Nanobody substitutions against a DUF4375 domain-containing protein

The site on this target, a DUF4375 domain-containing protein from Myxococcia, mixes nonpolar and acidic chemistry. Its helices and loops present aliphatic and aromatic side chains alongside several carboxylates, so a binder has to cover greasy surface while leaving the charges with water or a hydrogen-bonding partner. All structures and binding effects described here are computed predictions, not measurements.

Target sequence: MQTNTAVVDLTVACVTSVKNACGMELDLTQDTLPILDHYAELIDSPRDELVSLMAPMSGAYFGELLIRHLEDGQWVTDPDDYTGWRLRFERCSLTFNPIGVALEVLLGQEVPDWGAHLQTAPEDRFRVEKALEVFGDVRDRDYYTFTMRFEAIEQAYLGLLNNPAGMAPQP

Starting nanobody: QVQLQESGGGLVQAGGSLRLSCAVSGITSIPTIAYWYRQAPGKQRELVAIIDIFGKTNYADSAKGRFTISRDNTKNTVYLQMDNLKPEDTAVYYCNAIAEGREYWGQGTQVTVSS

Numbering runs sequentially along each chain and follows no antibody scheme. At the start, the binder's CDR1 and CDR3 loops meet the target helix carrying Asp9, while CDR2 lies against target Leu53 and the stretch from Pro79 to Trp85. Each candidate is built on and compared with the incumbent, the best design so far.

Carrying K56R, the modelled complex appears more stable than the starting one. Binder Lys56 in CDR2 rests on target Leu53, whereas the arginine lies against target Ser52. Binder Asp52 also loses its packing with target Leu53, and binder Asn58 with target Leu50. A broad guanidinium group may suit the polar serine, but the contacts do not clearly explain the gain. K56R is carried forward.

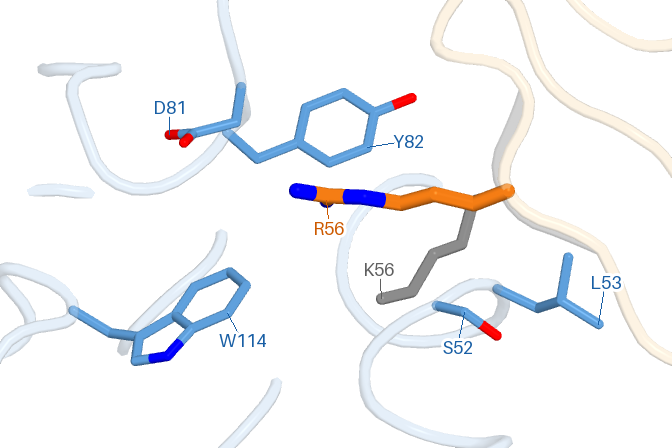
K56R, with the old side chain in gray, the new one in orange and target residues, including Ser52, Leu53 and Tyr82, in blue. The close-ups each come from a single predicted structure, whose polar contacts are dashed; the text follows the consensus of the predictions, so the two can differ.

Once G101W is made, the predicted interaction is undermined. Binder Gly101 in CDR3 hydrogen bonds through its backbone to target Asp9. Tryptophan keeps that bond and adds contact with target Val8, but binder Thr32 comes away from target Ala6. The bulky indole may be accommodated at the expense of the neighboring loop's fit.

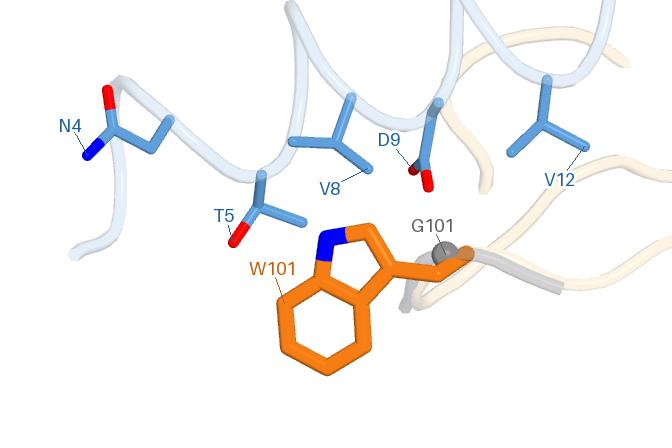
G101W beside target Thr5, Val8, Asp9 and Val12.

With Y35L, binding is expected to decrease relative to the incumbent. Binder Tyr35 in CDR1 only grazes target Ala13, Ser17 and Met57, and leucine makes no lasting contact at all. Even a lightly engaged ring may fill space or support nearby binder residues in a way the shorter side chain cannot.

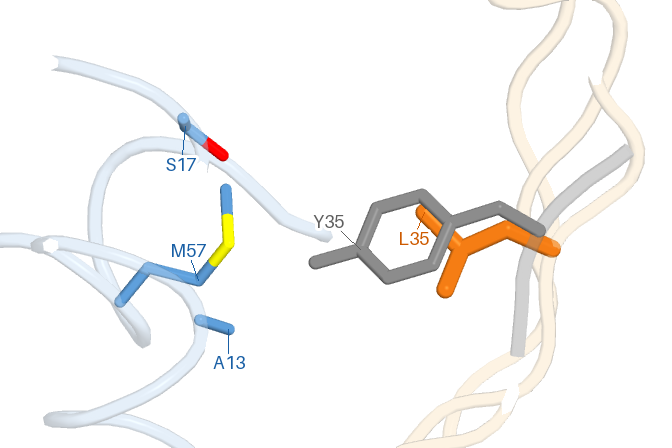
Y35L with target Ala13, Ser17 and Met57.

The next candidate is F54L, and the predicted call is reduced binding. Binder Phe54 in CDR2 spreads across target Pro79, Asp80, Asp81, Tyr82 and Trp85, of which leucine reaches only Tyr82. Binder Asp52 loses its hydrogen bond to that tyrosine while regaining contact with target Leu53, and binder Tyr37 gains a hydrogen bond to target Asn20. These additions apparently cannot replace a flat ring laid along the target loop.

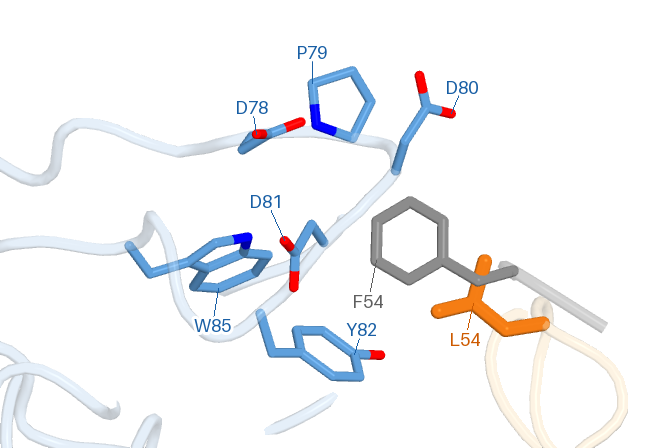
F54L with target Asp78 through Tyr82 and Trp85.

For I53T, the computed effect on binding is unfavorable. Isoleucine and threonine at this CDR2 position both just brush target Tyr82, but with threonine, binder Thr32 leaves target Ala6 and binder Phe54 leaves target Trp85. A smaller, more polar side chain may give its neighbors less support.

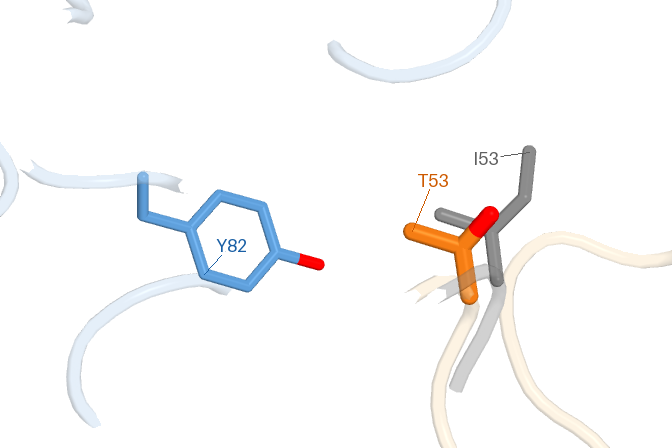
I53T near target Tyr82.

Carrying D52E, the modelled complex appears about as stable as the incumbent. Binder Asp52 in CDR2 hydrogen bonds to target Tyr82. Glutamate keeps the bond and, being a methylene longer, also presses against target Leu53 and Tyr82, while binder Glu103 loses contact with target Thr16. Gain and loss may cancel, and Asp52 stays.

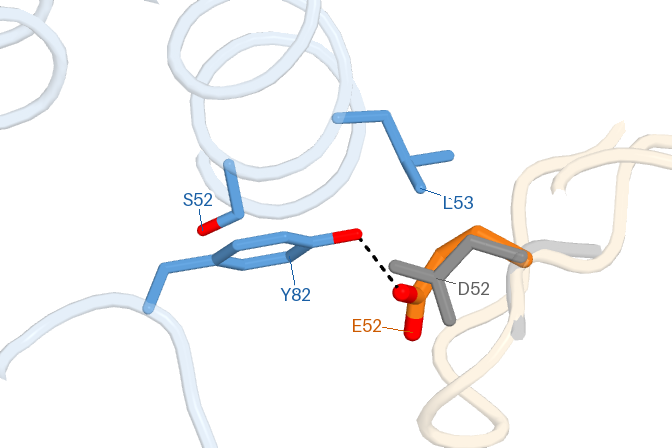
D52E among target Ser52, Leu53 and Tyr82.

Once T57R is made, the computed interaction is weakened. Binder Thr57 in CDR2 has only a glancing contact with target Ser52, and arginine finds no stable partner. Next door, binder Asn58 separates from target Glu49. Adding positive charge near an acidic target seems to offer little when that charge has nothing to pair with.

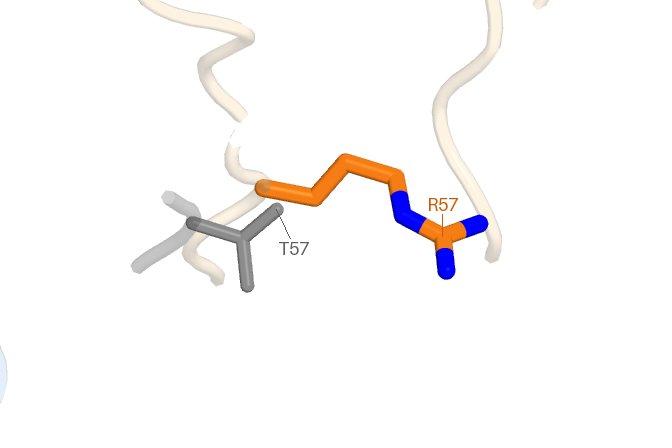
T57R, with no target residue close enough to be drawn.

With I33Q, binding is expected to fall sharply relative to the incumbent. Binder Ile33 in CDR1 sits against target Leu10 and Met57, both nonpolar. The glutamine variant cannot be placed on the target with confidence, so its contacts are unknown. A plausible cause is the cost of burying a polar amide in a hydrophobic patch that offers few hydrogen bonds.

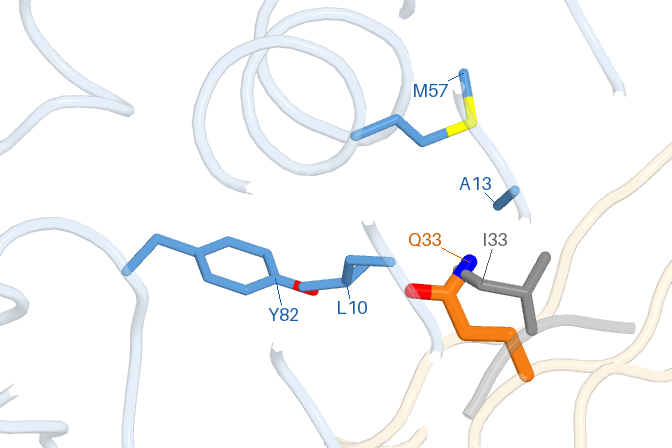
I33Q with target Leu10, Ala13, Met57 and Tyr82.

Next comes I53M, for which the predicted call is enhanced binding. Where binder Ile53 merely skims target Tyr82, methionine extends to target Ala6 and Trp85. Binder Asp52 and Asn58 also recover their packing against target Leu53 and Leu50, respectively. The long, flexible, nonpolar chain probably reaches surface that the beta-branched isoleucine and threonine cannot. The incumbent becomes K56R+I53M.

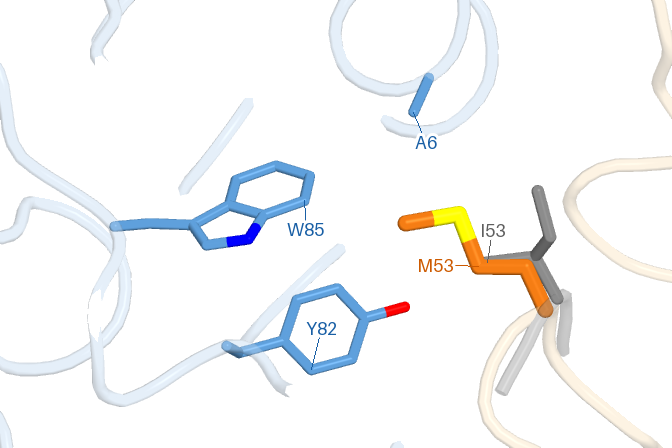
I53M with target Ala6, Tyr82 and Trp85.

For A99Y, the predicted effect on binding is strongly unfavorable. Binder Ala99 in CDR3 is in marginal contact with target Asp9, and so is the tyrosine, which leaves the large drop unexplained by the contacts. One possibility is that the ring strains the loop just ahead of the backbone groups that bond to this aspartate.

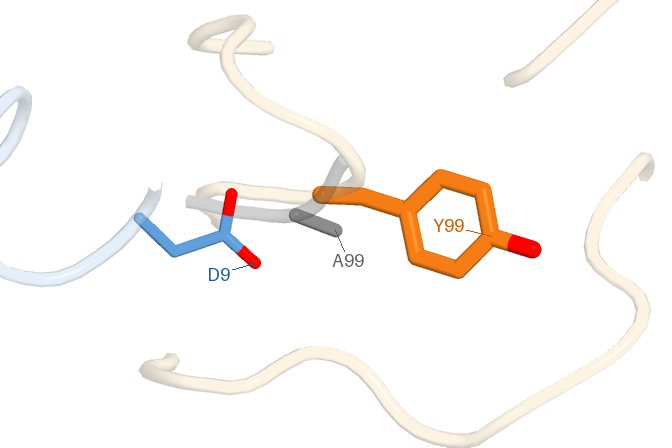
A99Y near target Asp9.

Carrying N58Y, the modelled complex appears more stable than the incumbent. Binder Asn58 in CDR2 lies against target Glu49, Leu50 and Leu53, and tyrosine keeps the same partners. An aromatic ring probably covers the leucines and the aliphatic part of the glutamate better than a small amide does. Binder Met53 also gains contact with target Tyr82. The incumbent is now K56R+I53M+N58Y.

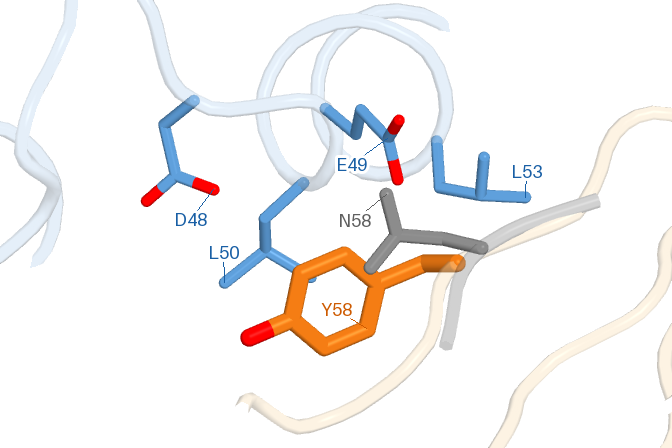
N58Y with target Asp48, Glu49, Leu50 and Leu53.

Once R102K is made, the predicted interaction is essentially preserved. Arginine and lysine at this CDR3 position each make only slight contact with target Asp9. Both are long and positively charged, and the shape of the tip seems to matter little at the rim of the interface. The binder keeps Arg102.

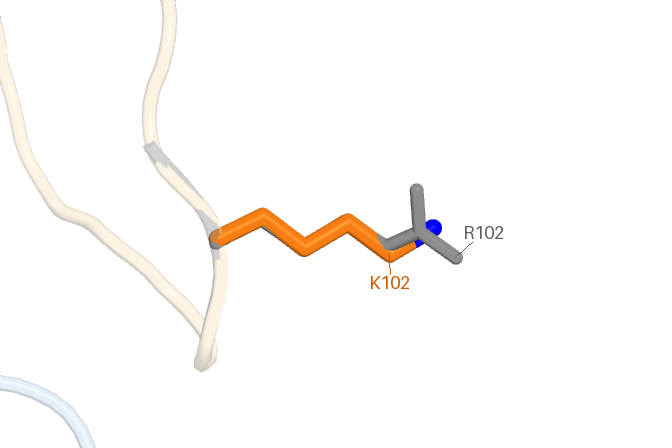
R102K, with no target residue near enough to appear.

With I50L, binding is expected to decrease relative to the incumbent. Either isomer at this CDR2 position leans on target Leu53, and with leucine, binder Phe54 even gains contact with target Trp85. The contacts therefore do not account for the loss, though isoleucine's branching may simply fit this space more closely.

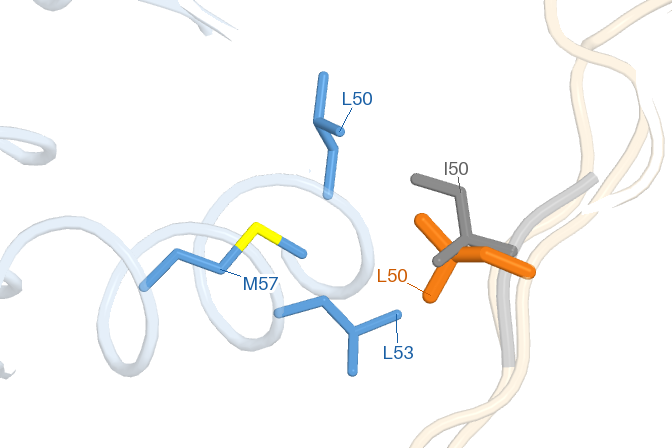
I50L with target Leu50, Leu53 and Met57.

The next candidate is G101K, and the predicted call is little change in binding. Like tryptophan before it, lysine retains the backbone hydrogen bond to target Asp9 and reaches target Val8. Here binder Glu100 loses its own backbone bond to Asp9, perhaps offsetting the new contact. A flexible chain seems easier to accommodate than an indole, but it brings no net gain, and Gly101 stays.

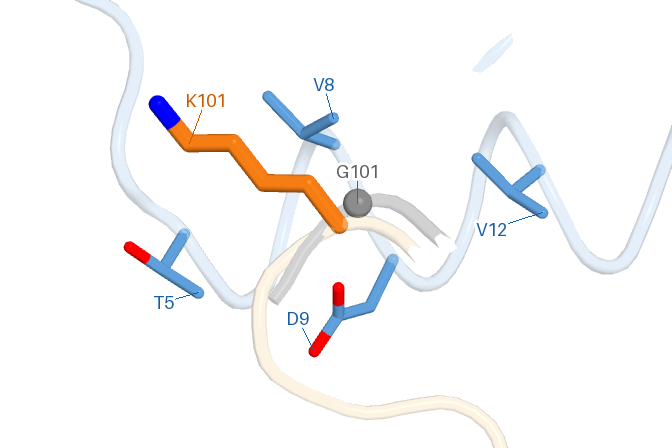
G101K beside target Thr5, Val8, Asp9 and Val12.

For I50Y, the computed effect on binding is strongly unfavorable. Tyrosine still meets target Leu53, as isoleucine does, but the surroundings loosen: binder Ile33 parts from target Met57, binder Asp52 from target Leu53, and binder Met53 from target Tyr82. Binder Phe54 does pick up target Trp85. Together with the leucine result, this suggests a snug space that is sensitive to shape and that a large ring wedges open.

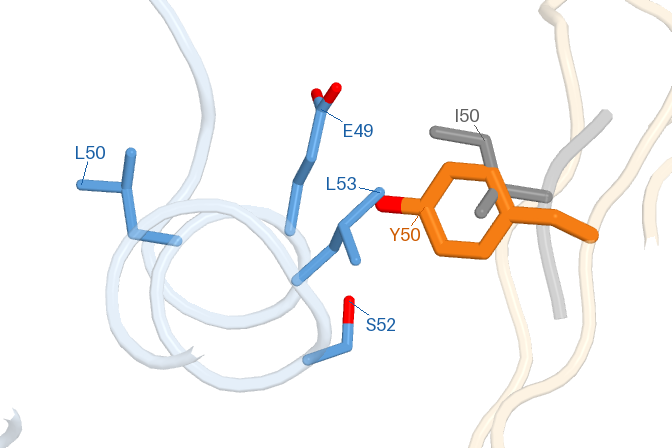
I50Y with target Glu49, Leu50, Ser52 and Leu53.

Carrying F54R, the modelled complex appears less stable than the incumbent. Arginine trades the phenyl ring's packing along target Pro79 to Tyr82 for a hydrogen bond to the backbone of target Asp80, and binder Met53 loses its hold on target Ala6, Tyr82 and Trp85. Elsewhere, binder Ile33 and Tyr37 gain contact with target Ala13 and Asn20, respectively, and binder Tyr35 hydrogen bonds to target Ser17. As with leucine, removing the ring seems to shift the binder toward Asn20 without repaying the loss. Despite its aspartates, this target loop appears to prefer an aromatic face to a positive charge.

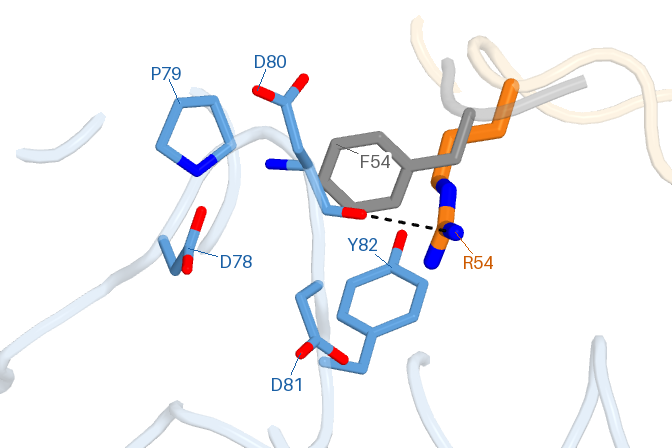
F54R with target Asp78, Pro79, Asp80, Asp81 and Tyr82.

The best design overall is K56R+I53M+N58Y, with all three substitutions in CDR2. It is predicted to bind far better than the starting nanobody, and its interface is modelled with confidence.

Final sequence: QVQLQESGGGLVQAGGSLRLSCAVSGITSIPTIAYWYRQAPGKQRELVAIIDMFGRTYYADSAKGRFTISRDNTKNTVYLQMDNLKPEDTAVYYCNAIAEGREYWGQGTQVTVSS

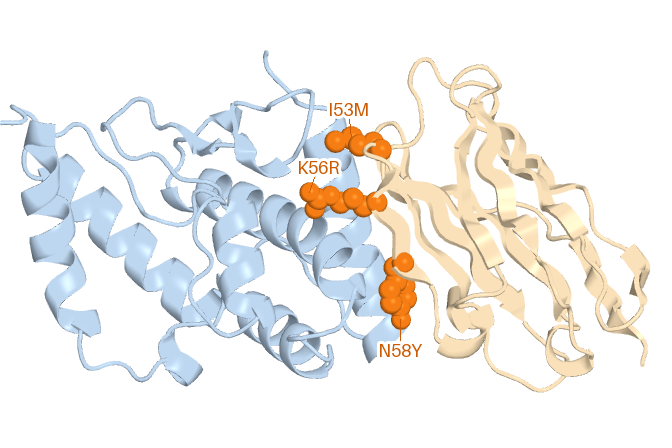
The whole final complex, with the target in pale blue, the binder in pale orange and the side chains changed by K56R+I53M+N58Y as orange spheres.

The predictions favor a binder that covers this target's nonpolar surface with well-fitted side chains and meets its polar groups with hydrogen bonds. In CDR2, that means an aromatic ring at position 54 along target Pro79 to Tyr82, a long, flexible hydrophobe at 53 reaching target Ala6, Tyr82 and Trp85, and tyrosine at 58 over target Glu49, Leu50 and Leu53. Isoleucine is preferred at binder position 50 and arginine over lysine at 56, while either acidic residue at 52 can bond to target Tyr82. In the other loops, the favored design keeps binder Ile33 against target Met57, retains Tyr35, and lays Ile98 along target Asp9, Val12 and Ala13. Binder Thr32 and the backbone of Glu100 and Gly101 supply the hydrogen bonds to that aspartate.

The largest predicted penalties come from a polar amide at binder position 33 and from tyrosine at 50 or 99. The predictions also disfavor giving up the rings at 35 and 54, and placing leucine at 50, threonine at 53 or tryptophan at 101. Added positive charge at 54, 57 or 101 brings no predicted benefit, so for all the acidity of this site, shape and nonpolar fit look like the better guides.